The target is the fructose-specific IIB component of the PTS system from Bacillota.

Target sequence: MKILAVTSCPAGVAHTFMAAEAIEKAAKNAGVAIKVETQGALGIENRIGPDDIKGAAAVVLTNDIPIRERERFNSLKIFNVSSTAMIKSAPKIIEAIEEKI

Starting nanobody, numbered sequentially along the chain: EVQLLESGGGLVQPGGSLRLSCAASGRTSSIEKMAWFRQAPGKERELVSEIDRRGNTNYADSVKGRFTISRDNSKNTLYLQMNSLKPEDTAVYYCNAEVRYPLYTLYYWGQGTLVTVSS

Here is the predicted structure of the unmutated complex.
Amino acid sequence: MKILAVTSCPAGVAHTFMAAEAIEKAAKNAGVAIKVETQGALGIENRIGPDDIKGAAAVVLTNDIPIRERERFNSLKIFNVSSTAMIKSAPKIIEAIEEKI
Amino acid sequence: EVQLLESGGGLVQPGGSLRLSCAASGRTSSIEKMAWFRQAPGKERELVSEIDRRGNTNYADSVKGRFTISRDNSKNTLYLQMNSLKPEDTAVYYCNAEVRYPLYTLYYWGQGTLVTVSS
């Protein structure tokens, strides 16, 4: 199973990175393939493209602020989470995604 | 879980009107927001309009002043009144619900209803 994630946090670059790291670690520990795009002051990093979307079962979006180019994901099952929840509860989020797919 | 069923699509001439309905069932008390999206052939599915639990609405610029979203809480039904329809409004219209869970919200989709605007 492969999933996608996009992190963007108003608290700054550190929170964006912490959320990305947390969900990557949780997915790895659960044996779930993941690609994480970050959106911050440096723009979009590790951009999710059409081939990534075609192969994905779901996407997890931080919802503290609107992410850019969200329309890319409207054909996927979309989980919206706060960046704080992603940082603090990533394993439970991965578990919930596995149950809903 | 939430199930959504759209109806009211059809063929209409430019300048005409249609009213779409979406009946929601299941875990409806956890719905935070409902919306209409549309997808034309070869294009990405786009937001048309949304309405939250408080009745606050939002519209895409391309439909402002022509479309009106509303809901009937007693029937768990979402509506889209579409006036002054244009050929560019031709699309499959999807009902969407954003459902609250403890750590996240999840989008649920209907199967869609086709609207064709042509002479």

All structures and effects on binding described here are computed predictions, not laboratory measurements.

The first design makes T105S in the nanobody's CDR3 loop, where Thr105 holds target Asn80 through a backbone-to-backbone hydrogen bond and a side-chain one. The modelled interface is essentially unchanged, so the starting sequence remains the current lead. Serine keeps only the backbone bond, but binder Tyr107 now bonds to Asn80, which may compensate.

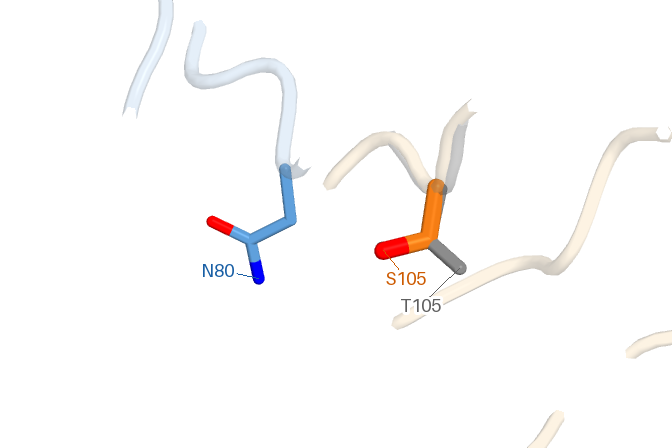
T105S beside target Asn80, with the old side chain in gray, the new one in orange and target residues in blue. Here and below, any dashes link polar atoms that lie close in one sampled model; the description keeps to bonds found in a majority of the models.

Y101D replaces a tyrosine that lies against target Lys100 and hydrogen-bonds to it. The predicted effect is strongly negative. No reliable binding pose emerges. Aspartate might seem a natural partner for lysine, but it probably cannot replace the ring's reach and broad surface.

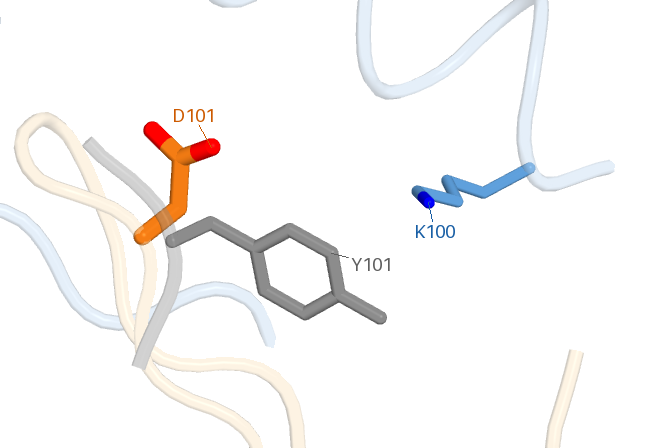
Y101D next to target Lys100.

L106A/Y107A trims two neighbors. Leu106 touches target Lys77, Phe79 and Lys100, while Tyr107 contacts target Arg70 and Ile78, hydrogen-bonding to both. The modelled interface holds about level. Ala106 still touches Phe79, Ala107 keeps the backbone bond to Ile78, and binder Glu98 gains a bond to target Asn80. Backbone pairing may matter more here than side-chain bulk.

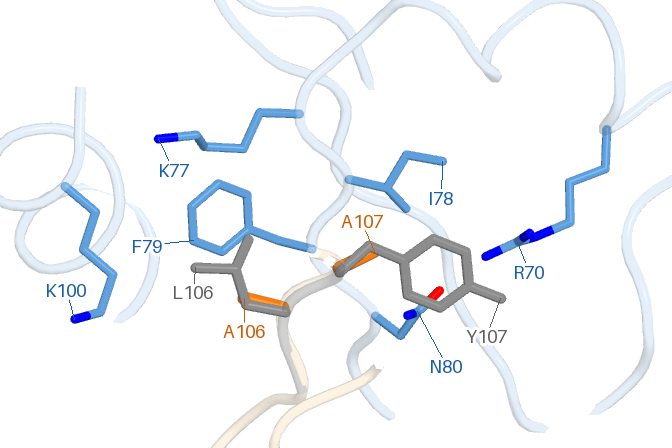
L106A/Y107A with target Arg70, Lys77, Ile78, Phe79 and Lys100.

Y104W enlarges the ring that rests on the target's strand residue Phe79 and helix residue Ala96. The modelled interface deteriorates sharply. The nanobody can no longer be placed with confidence, perhaps because tryptophan fits poorly between strand and helix.

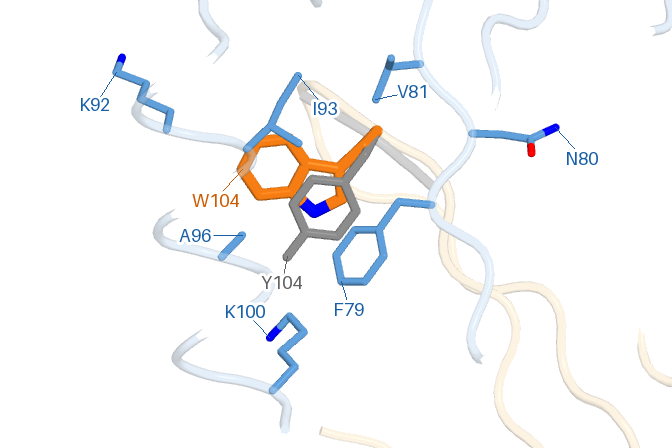
Y104W among target Phe79, Val81, Ala96 and Lys100.

Y101F removes the hydroxyl from the tyrosine that bonds to target Lys100. The predicted effect is neutral. Phenylalanine loses the hydrogen bond but still leans on the lysine. Together with the aspartate result, this suggests that the ring is the useful part.

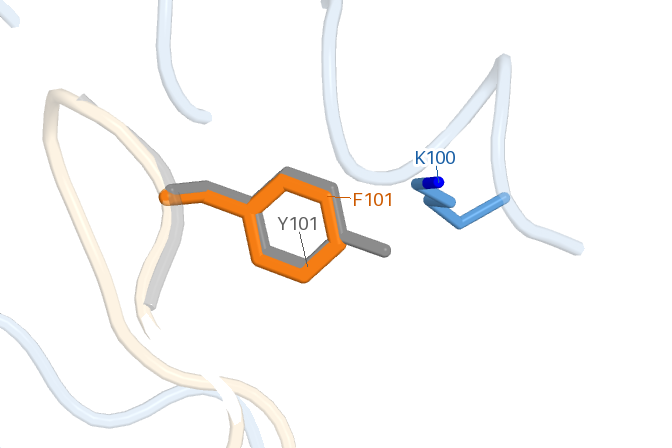
Y101F alongside target Lys100.

L106D puts a charge where leucine meets target Lys77, Phe79 and Lys100. A large deterioration of the modelled interface follows, leaving no dependable pose. Despite the nearby lysines, the site probably favors nonpolar contact with Phe79 and the lysines' hydrocarbon stems, and burying a carboxylate there would be costly.

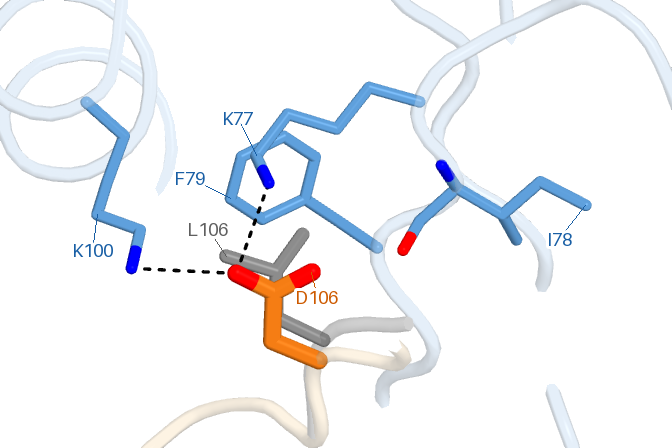
L106D amid target Lys77, Phe79 and Lys100.

L106V gives the same site, against target Lys77, Phe79 and Lys100, a shorter side chain. The modelled interface improves, and this design becomes the current lead. Valine keeps all three partners, while nearby hydrogen bonds rearrange: binder Tyr104 gains one to Lys100, Tyr107 switches from target Arg70 to Asn80, and Thr105 keeps only its backbone bond. Valine branches close to the backbone and favors an extended strand, which may suit this stretch.

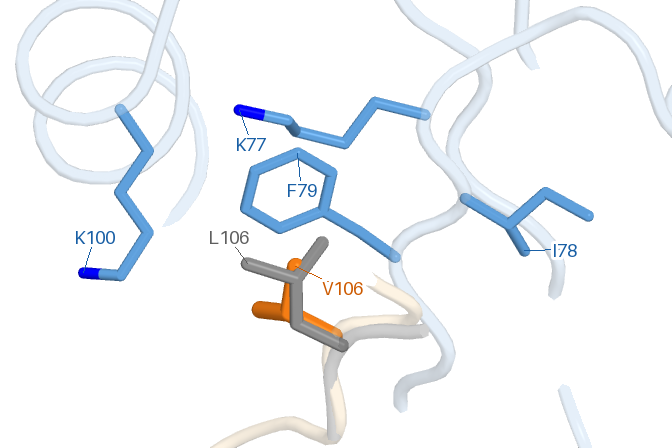
L106V facing target Lys77, Phe79 and Lys100.

Y108F alters a tyrosine that only grazes target Lys77 and Lys100. Against the new lead, the predicted effect is negative. Phenylalanine grazes the same residues, so the contacts do not explain the loss.

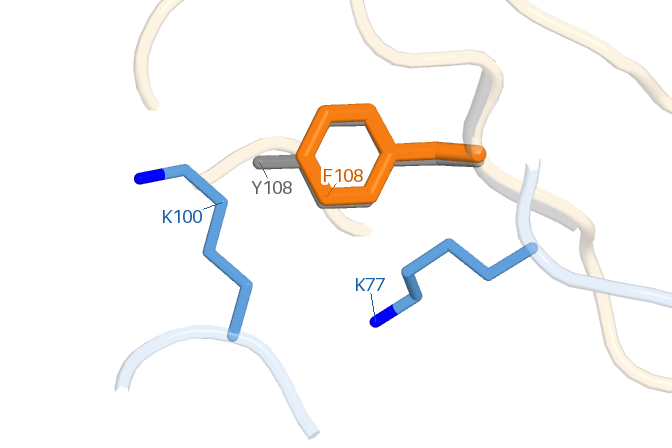
Y108F near target Lys77 and Lys100.

Y104F takes the hydroxyl from a tyrosine that now touches target Phe79, Ala96 and Lys100 and hydrogen-bonds to the lysine. The modelled interface deteriorates severely, and no trustworthy pose is found. The hydroxyl appears important, although the starting design had a pose without that particular bond.

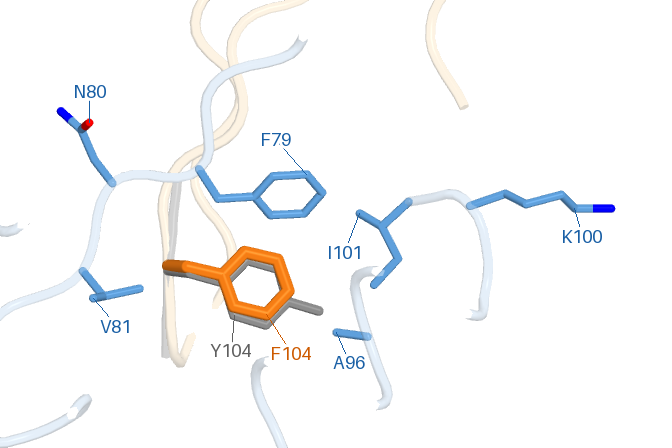
Y104F with target Phe79, Ala96 and Lys100.

Y107V shrinks a residue that pairs with the backbone of target Ile78, lies against Ile78 and Asn80, and bonds to the latter. The predicted effect is positive, so the current lead now carries L106V/Y107V. Valine retains both interactions with Ile78, while binder Glu98 and Thr105 gain hydrogen bonds to Asn80. A compact, strand-favoring residue may leave them room to do so.

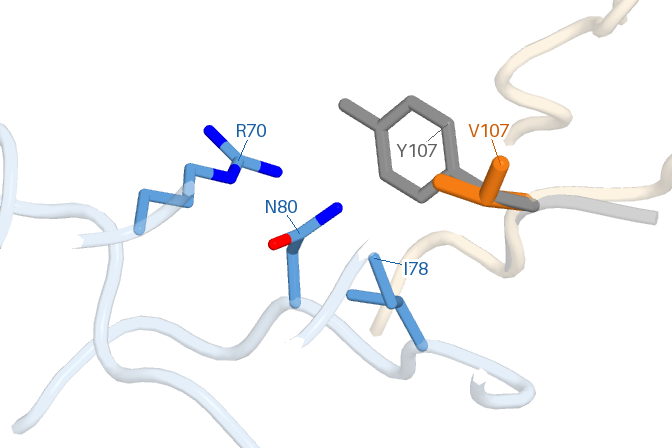
Y107V beside target Arg70, Ile78 and Asn80.

L103N/V106L changes the leucine touching target Lys92 and restores leucine against target Lys77, Phe79 and Lys100. The modelled interface deteriorates greatly. Asn103 only brushes the target, Leu106 keeps its partners, and the hydrogen bonds from binder Glu98 and Tyr104 vanish. Undoing the earlier gain probably accounts for part of this, and losing nonpolar contact at 103 may add to it.

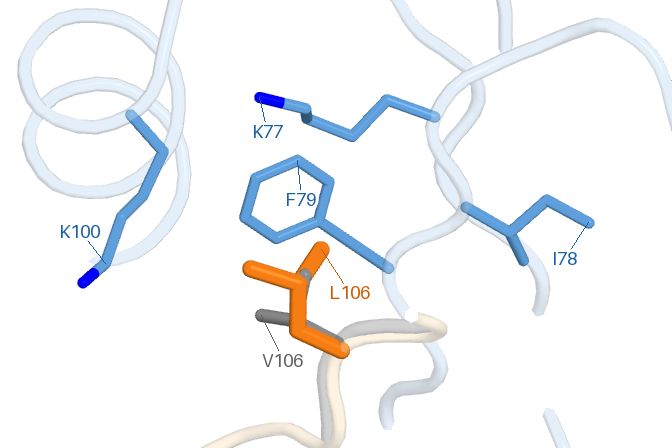
The V106L substitution with target Lys77, Phe79 and Lys100.

Y104E swaps in an acid for the ring that sits on target Phe79 and Ala96 and bonds to Lys100. Its predicted effect is heavily negative. Glutamate finds no stable contact and the nanobody shifts position, suggesting that a possible charge pair cannot replace the aromatic anchor.

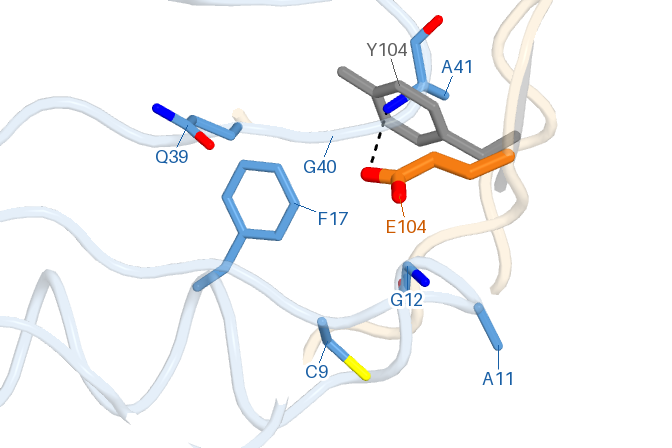
Y104E, with the old binder laid onto the new pose, near target Cys9, Phe17 and Gln39.

Y104G/T105Y removes that same ring and puts a tyrosine in place of the threonine bonded to target Asn80. The modelled interface deteriorates steeply. Gly104 scarcely reaches the target, Tyr105 lies against Asn80 with its backbone bond intact, and framework residues Phe37 and Arg45 lose interactions with target Asn74. A ring one position along apparently cannot fill the vacated site.

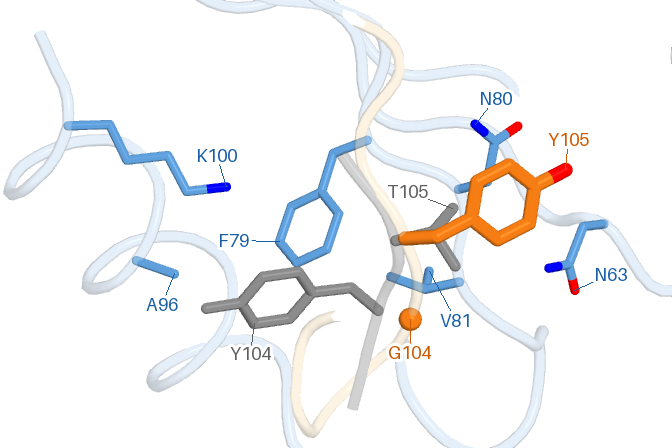
Y104G/T105Y among target Phe79, Asn80, Ala96 and Lys100.

T105S/V106M changes the threonine at target Asn80 and the valine against target Lys77, Phe79 and Lys100. Here the predicted effect is negative. Serine keeps only the backbone bond, methionine misses Lys77, and binder Tyr104 and Trp109 lose hydrogen bonds. Since T105S was neutral earlier, methionine is the likelier cause, though the background has since changed.

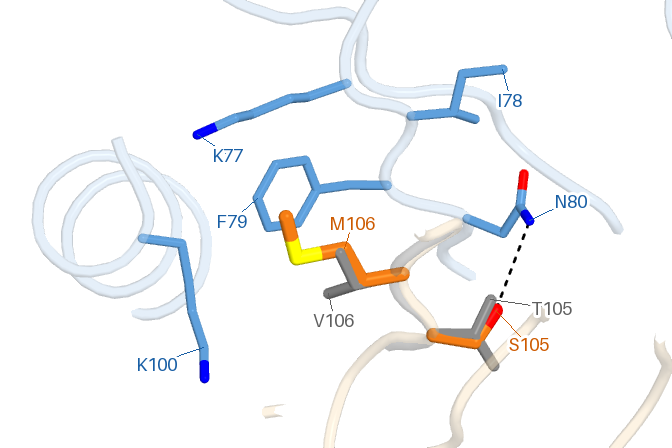
T105S/V106M with target Lys77, Phe79, Asn80 and Lys100.

T105I/Y108P replaces the same threonine and the tyrosine skimming target Lys77 and Lys100. The modelled interface deteriorates. Ile105 retains just the backbone bond to target Asn80, binder Glu98 lets go of that residue, and Pro108 makes no lasting contact. Either the lost polar bonds or proline's constraint on the backbone could be responsible.

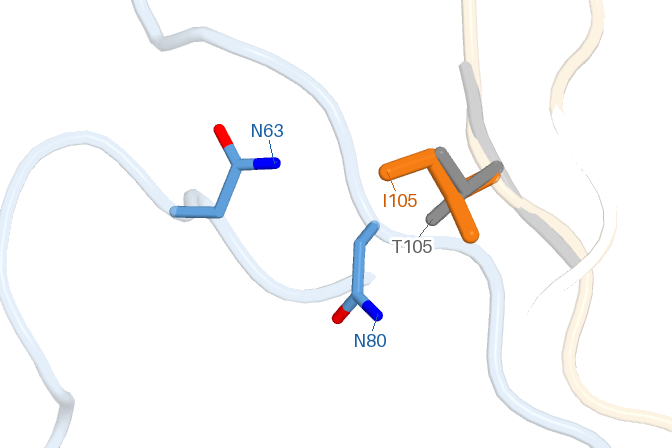
The T105I substitution near target Asn63 and Asn80.

T105Y/V107Y places rings at the positions paired with target Asn80 and Ile78. The pair has a strongly negative predicted effect. Both backbone bonds survive and Tyr107 regains target Arg70, but binder Glu98 loses Asn80 and binder Phe37 loses target Asn74. Two large rings may crowd the same face of the strand.

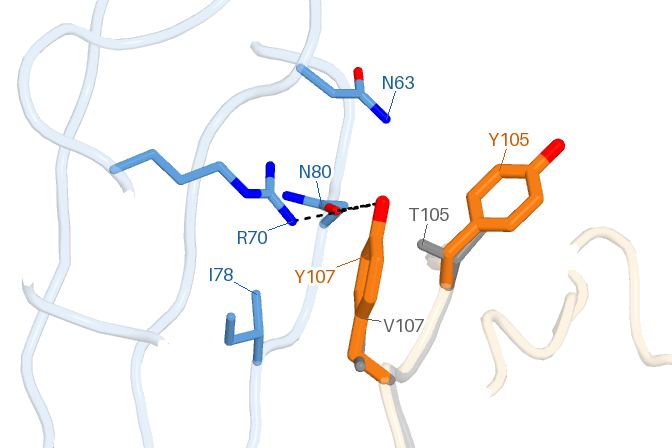
T105Y/V107Y beside target Asn63, Arg70, Ile78 and Asn80.

L103I/Y108W reshapes the leucine on target Lys92 and enlarges the ring that hardly reaches target Lys77 and Lys100. The modelled interface improves, and both substitutions are kept. Ile103 stays on Lys92, Trp108 settles against Lys77 and Lys100, and binder Tyr104 adds contact with target Val81. Tryptophan's wider surface is a plausible reason, but neither substitution is tested alone.

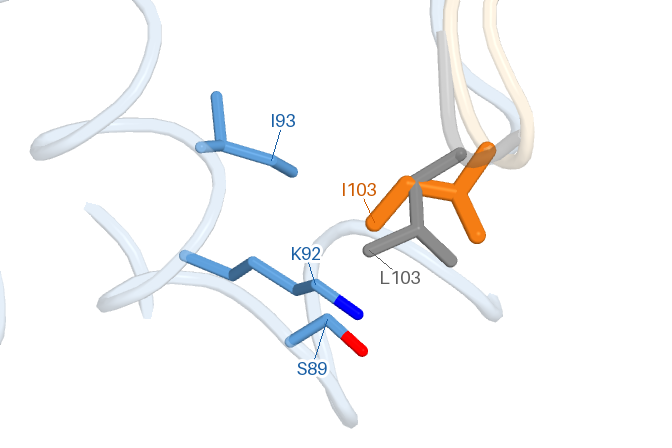
The L103I substitution with target Ser89, Lys92 and Ile93.

The best design overall is L103I/L106V/Y107V/Y108W, whose interface is confidently modelled and greatly improved over the start.

Final sequence: EVQLLESGGGLVQPGGSLRLSCAASGRTSSIEKMAWFRQAPGKERELVSEIDRRGNTNYADSVKGRFTISRDNSKNTLYLQMNSLKPEDTAVYYCNAEVRYPIYTVVWWGQGTLVTVSS

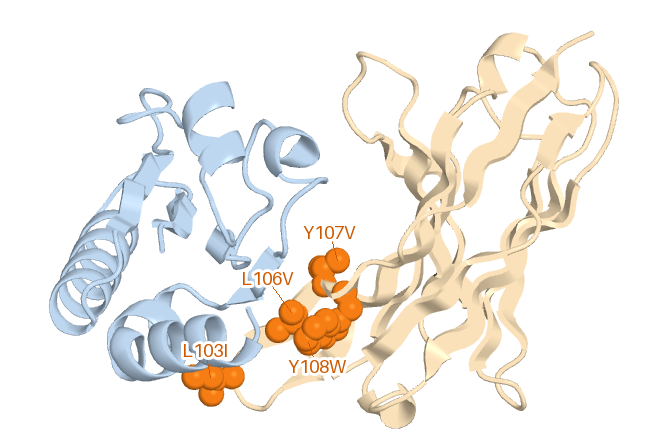
The final complex, with the target in pale blue, the binder in pale orange and the substituted side chains as orange spheres.

For this target, the predictions favor a CDR3 that runs along the strand from Ile78 to Asn80, pairing backbones through binder positions 105 and 107. Binder Tyr104 is the apparent anchor, lying on target Phe79, Val81 and Ala96 and bonding to Lys100. After it, compact branched residues do best: threonine at 105, which joins binder Glu98 in bonding to target Asn80, and valine at 106 and 107.

Around that core, the predictions favor nonpolar surface against the target's lysines: an aromatic ring at 101, and isoleucine at 103 together with tryptophan at 108. Framework Phe37, Arg45 and Trp109 add contact at target Asn74. The predictions disfavor every tested replacement of Tyr104, acidic residues at 101, 104 or 106 despite the nearby positive charges, phenylalanine at 108, and the combinations that put a bulkier residue at 105.